A nanobody against ribosomal protein bS16c

The target was small ribosomal subunit protein bS16c from Gracilaria tenuistipitata var. liui.

Target sequence: MLKIRLKRFGRKRQPSYRIIVIDSRKPRDGRPIEEIGFYSPLNNKSKINLIQVKKRIYQGAQPTKKVQQIISQFEKQN

Starting nanobody, numbered sequentially rather than by an antibody scheme: DVQLVESGGGLVQPGGSLRLSCAASESIASFYIMAWYRQGPGEQRELVAVIFSDGSALYADSVKGRFTISRDNAKNMVYLLMSNLRPEDTAVYYCNRHNEDPWGQGTQVTVSS

Computed backbone of the complex, before any changes:
């Protein structure tokens, strides 16, 4: 089953996240199928490929609640 | 957790129409996704339609042109207007935010002559 979730990167005091599509049967540190955006909470910046997100959701990918919140904020700002 | 209650199902003849309703226990205005799923006997739940917060919608190929998903944030309602119904549309229909537990009881749609 496909999921859309955050993958943490950056420093402990400055976390940043990639928004990734993964197969939930793969290890957590496994290679993502696709990266569809990023989210930086400290400066509240994000860049998201909305077309690809919607396509992946249609294909059955399940975004986490946090990912959904981030996407909603991105849509309001853009 | 938000509570979602489905209603509006019933028995209908092929070619008929039904409007399903999904009532939410809290405001849905902040939900990026609302969706309808369906599950036939002995089958896995499948996505039927999804509506995004910007009003855009996507549909399973099997229902394109026949089903319309909509949302009324003021009433905390999500709808599925089903037209030109076929026997293969027979299933229990569920609304859900993100394909996660808990699920409601669903509403049965039966298309039979």
């Amino acid at each position: 089953m496909l999921k859309i979730r955050l993958k943490r990167f950056g420093r402990k005091r400055q976390p940043s996240y990639r928004i990734i599509v993964i197969d939930s049967r793969k290890p957590r540190d496994g290679r993502p199928i696709e990266e569809i955006g990023f989210y930086s909470p400290l400066n509240n910046k994000s860049k998201i490929n909305l077309i690809q997100v919607k396509k992946r959701i249609y294909q059955g990918a399940q975004p986490t609640k946090k990912v959904q919140q981030i996407i909603s904020q991105f849509e309001k700002q853009n | 957790d938000v509570q979602l209650v489905e209603s509006g199902g019933g028995l209908v003849q092929p070619g008929g129409s039904l409007r399903l309703s999904c009532a939410a226990s809290e405001s849905i205005a902040s939900f990026y996704i609302m969706a309808w799923y369906r599950q036939g006997p002995g089958e896995q739940r499948e996505l039927v339609a999804v509506i995004f917060s910007d009003g855009s919608a996507l549909y399973a190929d099997s229902v394109k042109g026949r089903f319309t998903i909509s949302r009324d944030n003021a009433k905390n309602m999500v709808y599925l207007l089903m037209s030109n119904l076929r026997p293969e549309d027979t299933a229990v229909y569920y609304c859900n935010r993100h394909n996660e537990d808990p699920w409601g009881q669903g509403t049965q749609v039966t298309v039979s002559s």

All structures were computer models, and effects on binding were predicted from their interfaces, not measured.

Trial 1. Once F52Y, S53D and H98Q were made together, the predicted interaction with the target weakened. In the starting baseline, binder Phe52 had rested against target Lys54 and Ile57, binder Ser53 had hydrogen-bonded to target Glu75, and binder His98 had grazed target Gln62 and Pro63. The variant could not be placed reliably, and no single substitution could be blamed.

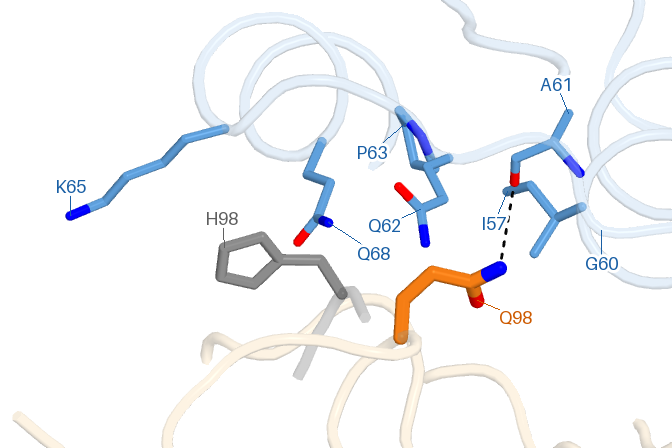
H98Q near target Ile57, Gln62 and Pro63, with the old side chain gray, the new one orange and target residues blue. The close-ups each come from a single predicted structure, whose polar contacts are dashed; some don't hold up in repeat predictions, and the text doesn't count them.

Trial 2. In silico, S53Q improved affinity greatly over the baseline. This CDR2 residue exchanged its hydrogen bond to target Glu75 for one to target Ser72, on the same helix. Binder Val50 also gained contact with target Tyr58, and the backbone of binder His98 bonded to target Gln62. Glutamine's longer reach may have let the whole nanobody sit more snugly. S53Q joined the baseline.

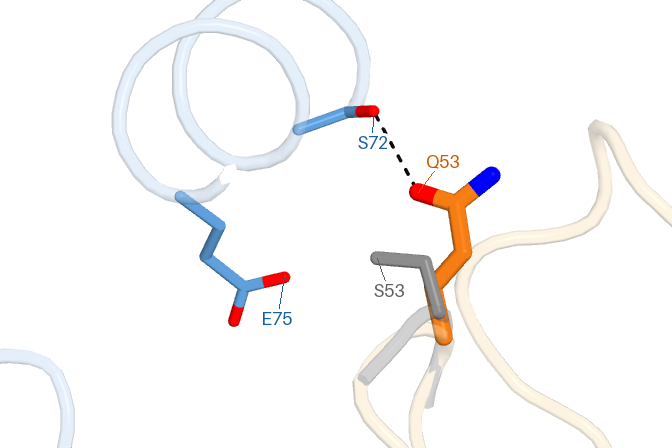
S53Q with target Ser72 and Glu75.

Trial 3. Y59D sharply weakened the predicted interaction. This CDR2 position kept its backbone hydrogen bond to target Tyr58, but binder Leu47 and Val50 lost their packing on that ring, and binder Asp54 lost contact with target Glu75. The binder's tyrosine may have been supporting neighboring residues in a way that a short, charged aspartate could not.

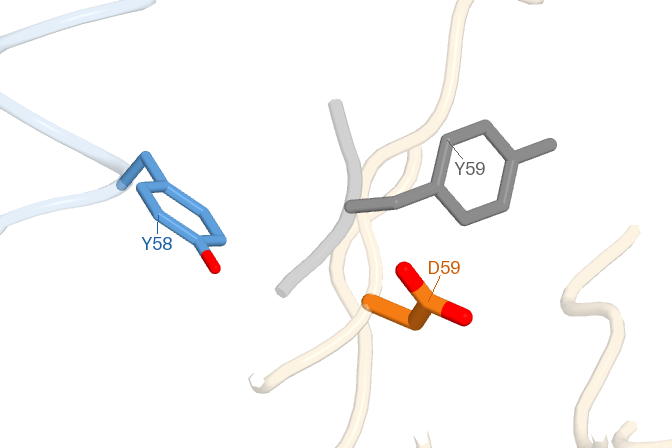
Y59D with target Tyr58.

Trial 4. Y32F proved strongly destabilizing for modelled binding. Binder Tyr32, in CDR1, had lain against target Ile57, Ile71 and Glu75 and hydrogen-bonded to the glutamate. Phenylalanine kept both isoleucine contacts but lost Glu75 altogether. Since the two side chains differ only by a hydroxyl, that group was probably an important anchor.

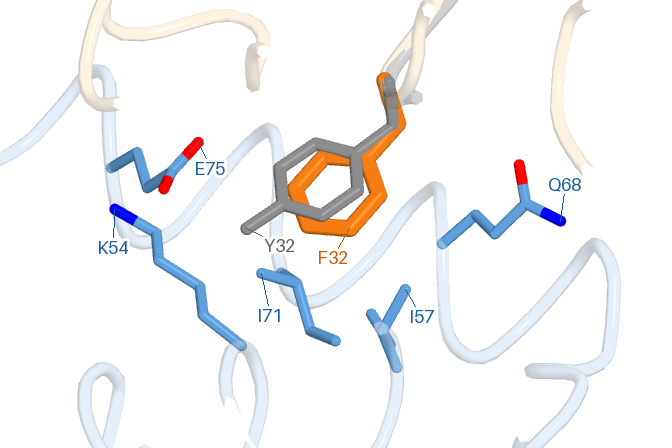
Y32F with target Ile57, Ile71 and Glu75.

Trial 5. The computed effect of E100L was favorable for binding. Binder Glu100, in CDR3, had no consistent partner on the target, and leucine only brushed target Gln62. So faint a contact did not explain the gain, although removing an unpaired charge near the interface may have helped. E100L was carried forward.

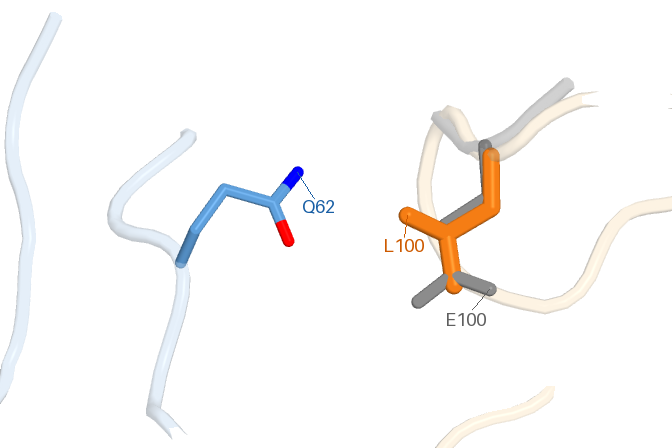
E100L with target Gln62.

Trial 6. With Y32W in place, the modelled interaction was badly undermined. Tryptophan still hydrogen-bonded to target Glu75 and reached target Val53 and Ser72 as well. However, the nanobody shifted, pulling binder Ile33 off target Pro63 and binder Leu47 and Val50 off target Tyr58. The larger ring apparently made its local gains at the expense of the overall fit.

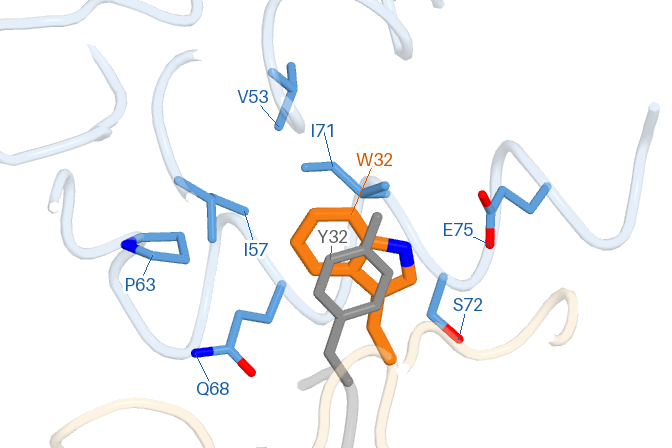
Y32W with target Val53, Ile57, Ile71, Ser72 and Glu75.

Trial 7. Predicted affinity for the S56D variant fell far below the baseline. In CDR2, serine's hydrogen bond to target Lys54 became a salt bridge, which might seem an upgrade. Yet despite some new packing elsewhere, binder Tyr32 lost its bond to target Glu75, and binder Val50 left target Tyr58. Forming the ion pair may have drawn the binder away from more valuable contacts.

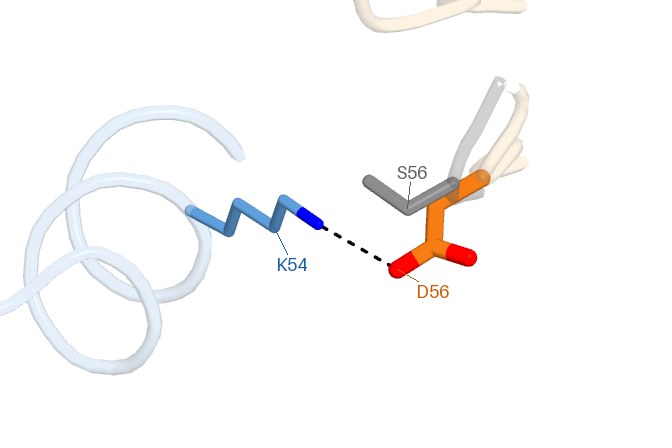
S56D with target Lys54.

Trial 8. H98I was predicted to weaken the interaction severely. Binder His98, in CDR3, had nestled against target Ile57, Gly60 and Gln62, hydrogen-bonding to Gln62 and the Ile57 backbone. Isoleucine, whose side chain cannot form such bonds, lay against target Gln62 and Pro63 and bonded through its backbone to target Gln68. New contacts appeared, including a salt bridge from binder Asp1 to target Lys65, but binder Tyr32 lost target Ile57, Gln68 and its Glu75 bond. Histidine's polar ring probably helped hold the pose.

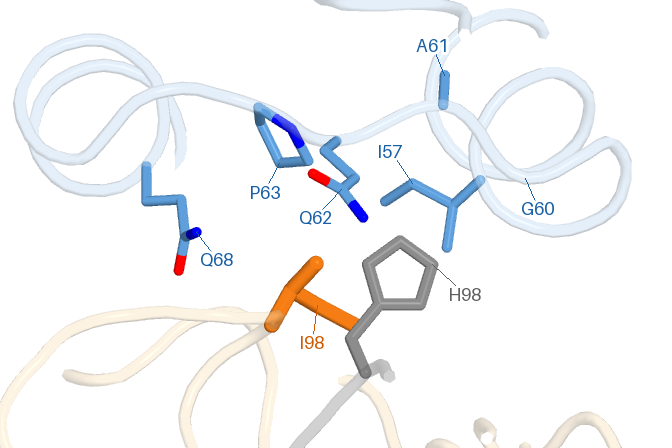
H98I with target Ile57, Gly60, Gln62, Pro63 and Gln68.

Trial 9. Together, Y32W, D54G and L58I were highly destabilizing for predicted binding. Besides replacing the CDR1 tyrosine, they removed binder Asp54's salt bridge to target Lys54 and altered binder Leu58, which had packed against target Lys54 and Tyr58. No dependable model of the complex emerged. Y32W had been harmful alone, so little could be concluded about the other two.

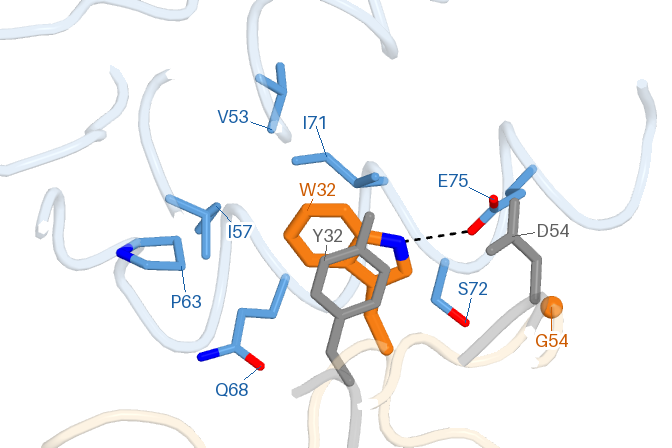
Y32W and D54G with target residues including Ile57, Ile71 and Glu75.

Trial 10. The combination of Y32W, S56D and L58I was computed to be unfavorable for binding. Binder Trp32 packed broadly but did not bond to target Glu75, binder Asp56 paired with target Lys54, and binder Ile58 kept only target Tyr58. The pose moved, detaching binder Ile33 from target Ile57 and Pro63 and bringing binder Arg97 near the like charge of target Lys65. The decline was milder than for Y32W or S56D alone, a reminder that effects need not add up.

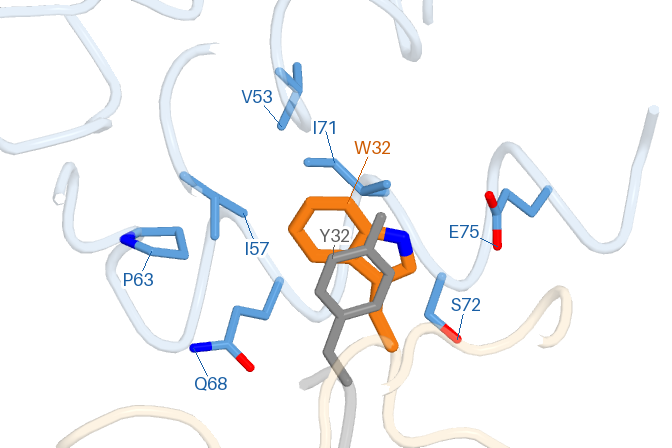
Y32W with target Val53, Ile57, Gln68, Ile71 and Ser72.

Trial 11. Once I33L was introduced, predicted binding suffered heavily. Binder Ile33, in CDR1, had spanned target Ile57 and Pro63, whereas leucine touched only Ile57. Binder Tyr32 also lost its bond to target Glu75, and binder Val50 and Asp54 lost packing. The two isomers are similarly hydrophobic, so the position of the branch probably mattered.

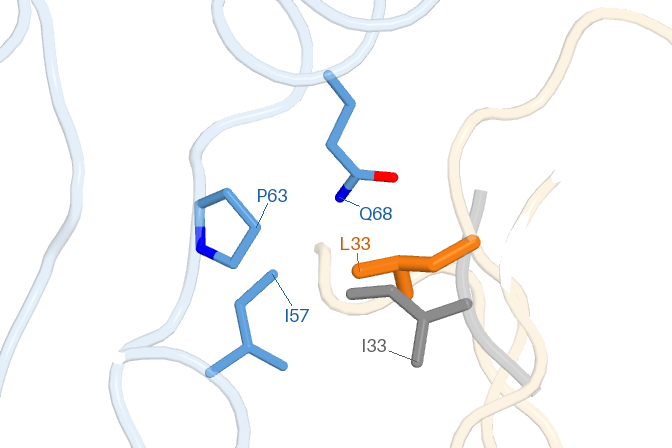
I33L with target Ile57, Pro63 and Gln68.

Trial 12. In silico, the affinity of the Y32R variant declined steeply from the baseline. Arginine could in principle have paired with target Glu75, but no trustworthy pose was found. A flexible, charged chain was presumably a poor replacement for a ring lying against target Ile57 and Ile71.

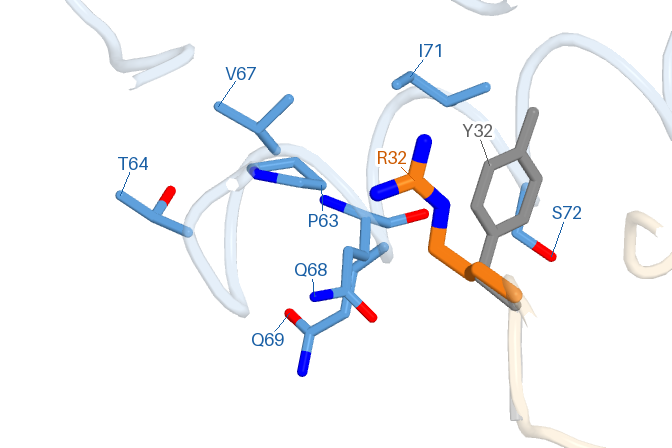
Y32R, overlaid on the baseline's pose, with target residues including Gln68, Ile71 and Ser72.

Trial 13. V50P, D54R and L58I, all in CDR2, jointly strengthened the predicted interaction. Binder Pro50 kept the contact with target Tyr58, and binder Ile58 kept target Lys54 and Tyr58. Binder Arg54 gave up aspartate's salt bridge to target Lys54 and lay along target Glu75 and Lys76. Binder Tyr32 traded packing on Glu75 for target Ser72, and binder Tyr59 lost its backbone bond. Removing a negative charge beside Glu75 may have helped, but no substitution was tested alone. All three entered the baseline.

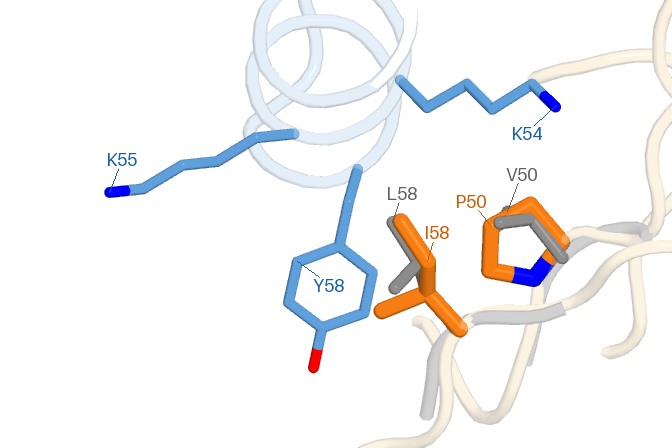
L58I and V50P with target Lys54, Lys55 and Tyr58.

Trial 14. Q53S, R54Y and S56Q together were destabilizing for modelled binding. Binder Tyr54 retained the packing on target Glu75 and Lys76, and binder Gln56 still bonded to target Lys54 while adding packing there. Binder Ser53, however, merely grazed target Ser72. Losing that hydrogen bond was a plausible cause, given trial 2, though the other substitutions may have contributed.

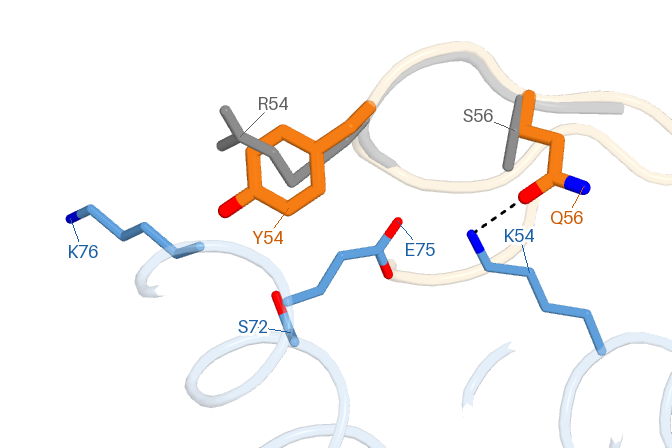
R54Y and S56Q with target Lys54, Ser72, Glu75 and Lys76.

Trial 15. The predicted effect of H98T was strongly unfavorable. Threonine packed only against target Pro63, giving up histidine's contacts and hydrogen bonds with target Ile57 and Gln62. Binder Tyr32 lost its bond to target Glu75, and binder Pro50 left target Tyr58. Polarity alone seemed insufficient here, suggesting that histidine's reach and shape also counted.

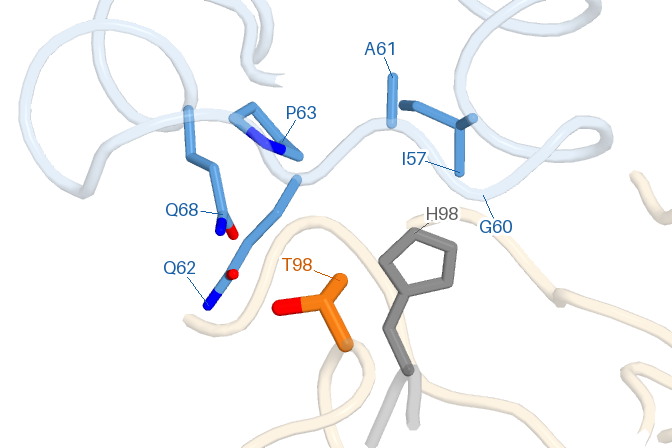
H98T with target Ile57, Gln62 and Pro63.

Trial 16. When Y59D was made on the current baseline, the computed interaction was greatly weakened. Binder Tyr59 had been only lightly touching target Tyr58, and aspartate restored the backbone hydrogen bond. Some packing was gained elsewhere, but binder Tyr32 lost target Ile57 and Gln68, and binder Arg54 lost target Glu75. As in trial 3, the damage appeared indirect.

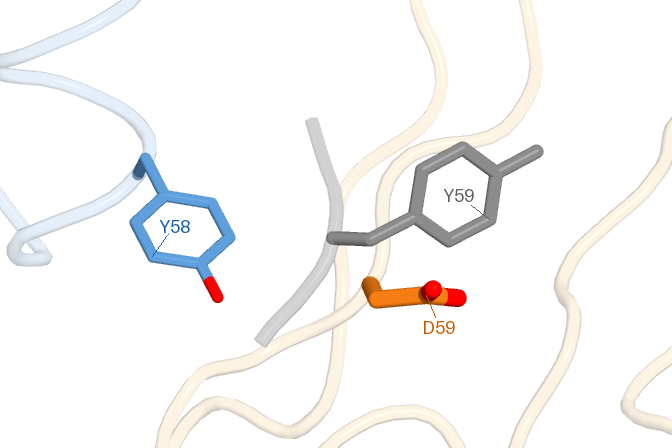
Y59D with target Tyr58.

The best design came from trial 13 and carried V50P, S53Q, D54R, L58I and E100L. It was predicted to bind far better than the start, with a confidently modelled interface.

Final sequence: DVQLVESGGGLVQPGGSLRLSCAASESIASFYIMAWYRQGPGEQRELVAPIFQRGSAIYADSVKGRFTISRDNAKNMVYLLMSNLRPEDTAVYYCNRHNLDPWGQGTQVTVSS

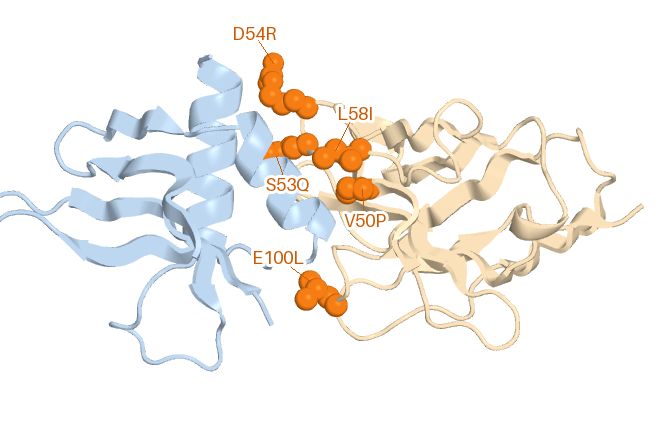
The final complex, with the target pale blue, the binder pale orange and side chains that differ from the start as orange spheres.

Against this target, the predictions favored three closely fitted binder residues: Tyr32, with its ring on target Ile57 and Ile71 and its hydroxyl at Glu75; Ile33, spanning target Ile57 and Pro63; and His98, bonding to target Ile57 and Gln62. In CDR2, they favored glutamine at 53 to reach target Ser72, and serine rather than aspartate at 56 beside target Lys54. Nonpolar binder residues at 47, 50 and 58 covered target Tyr58, while binder Phe52 lay against target Lys54 and Ile57. Binder Pro50, Arg54 and Ile58 were supported only as a set, and leucine was preferred to glutamate at 100 despite little direct contact.

The predictions argued against aspartate at binder position 59 and against even conservative replacements at 32 and 33. Above all, they disfavored gaining a local salt bridge or extra packing while loosening the hold on target Tyr58 or the bond between binder Tyr32 and target Glu75.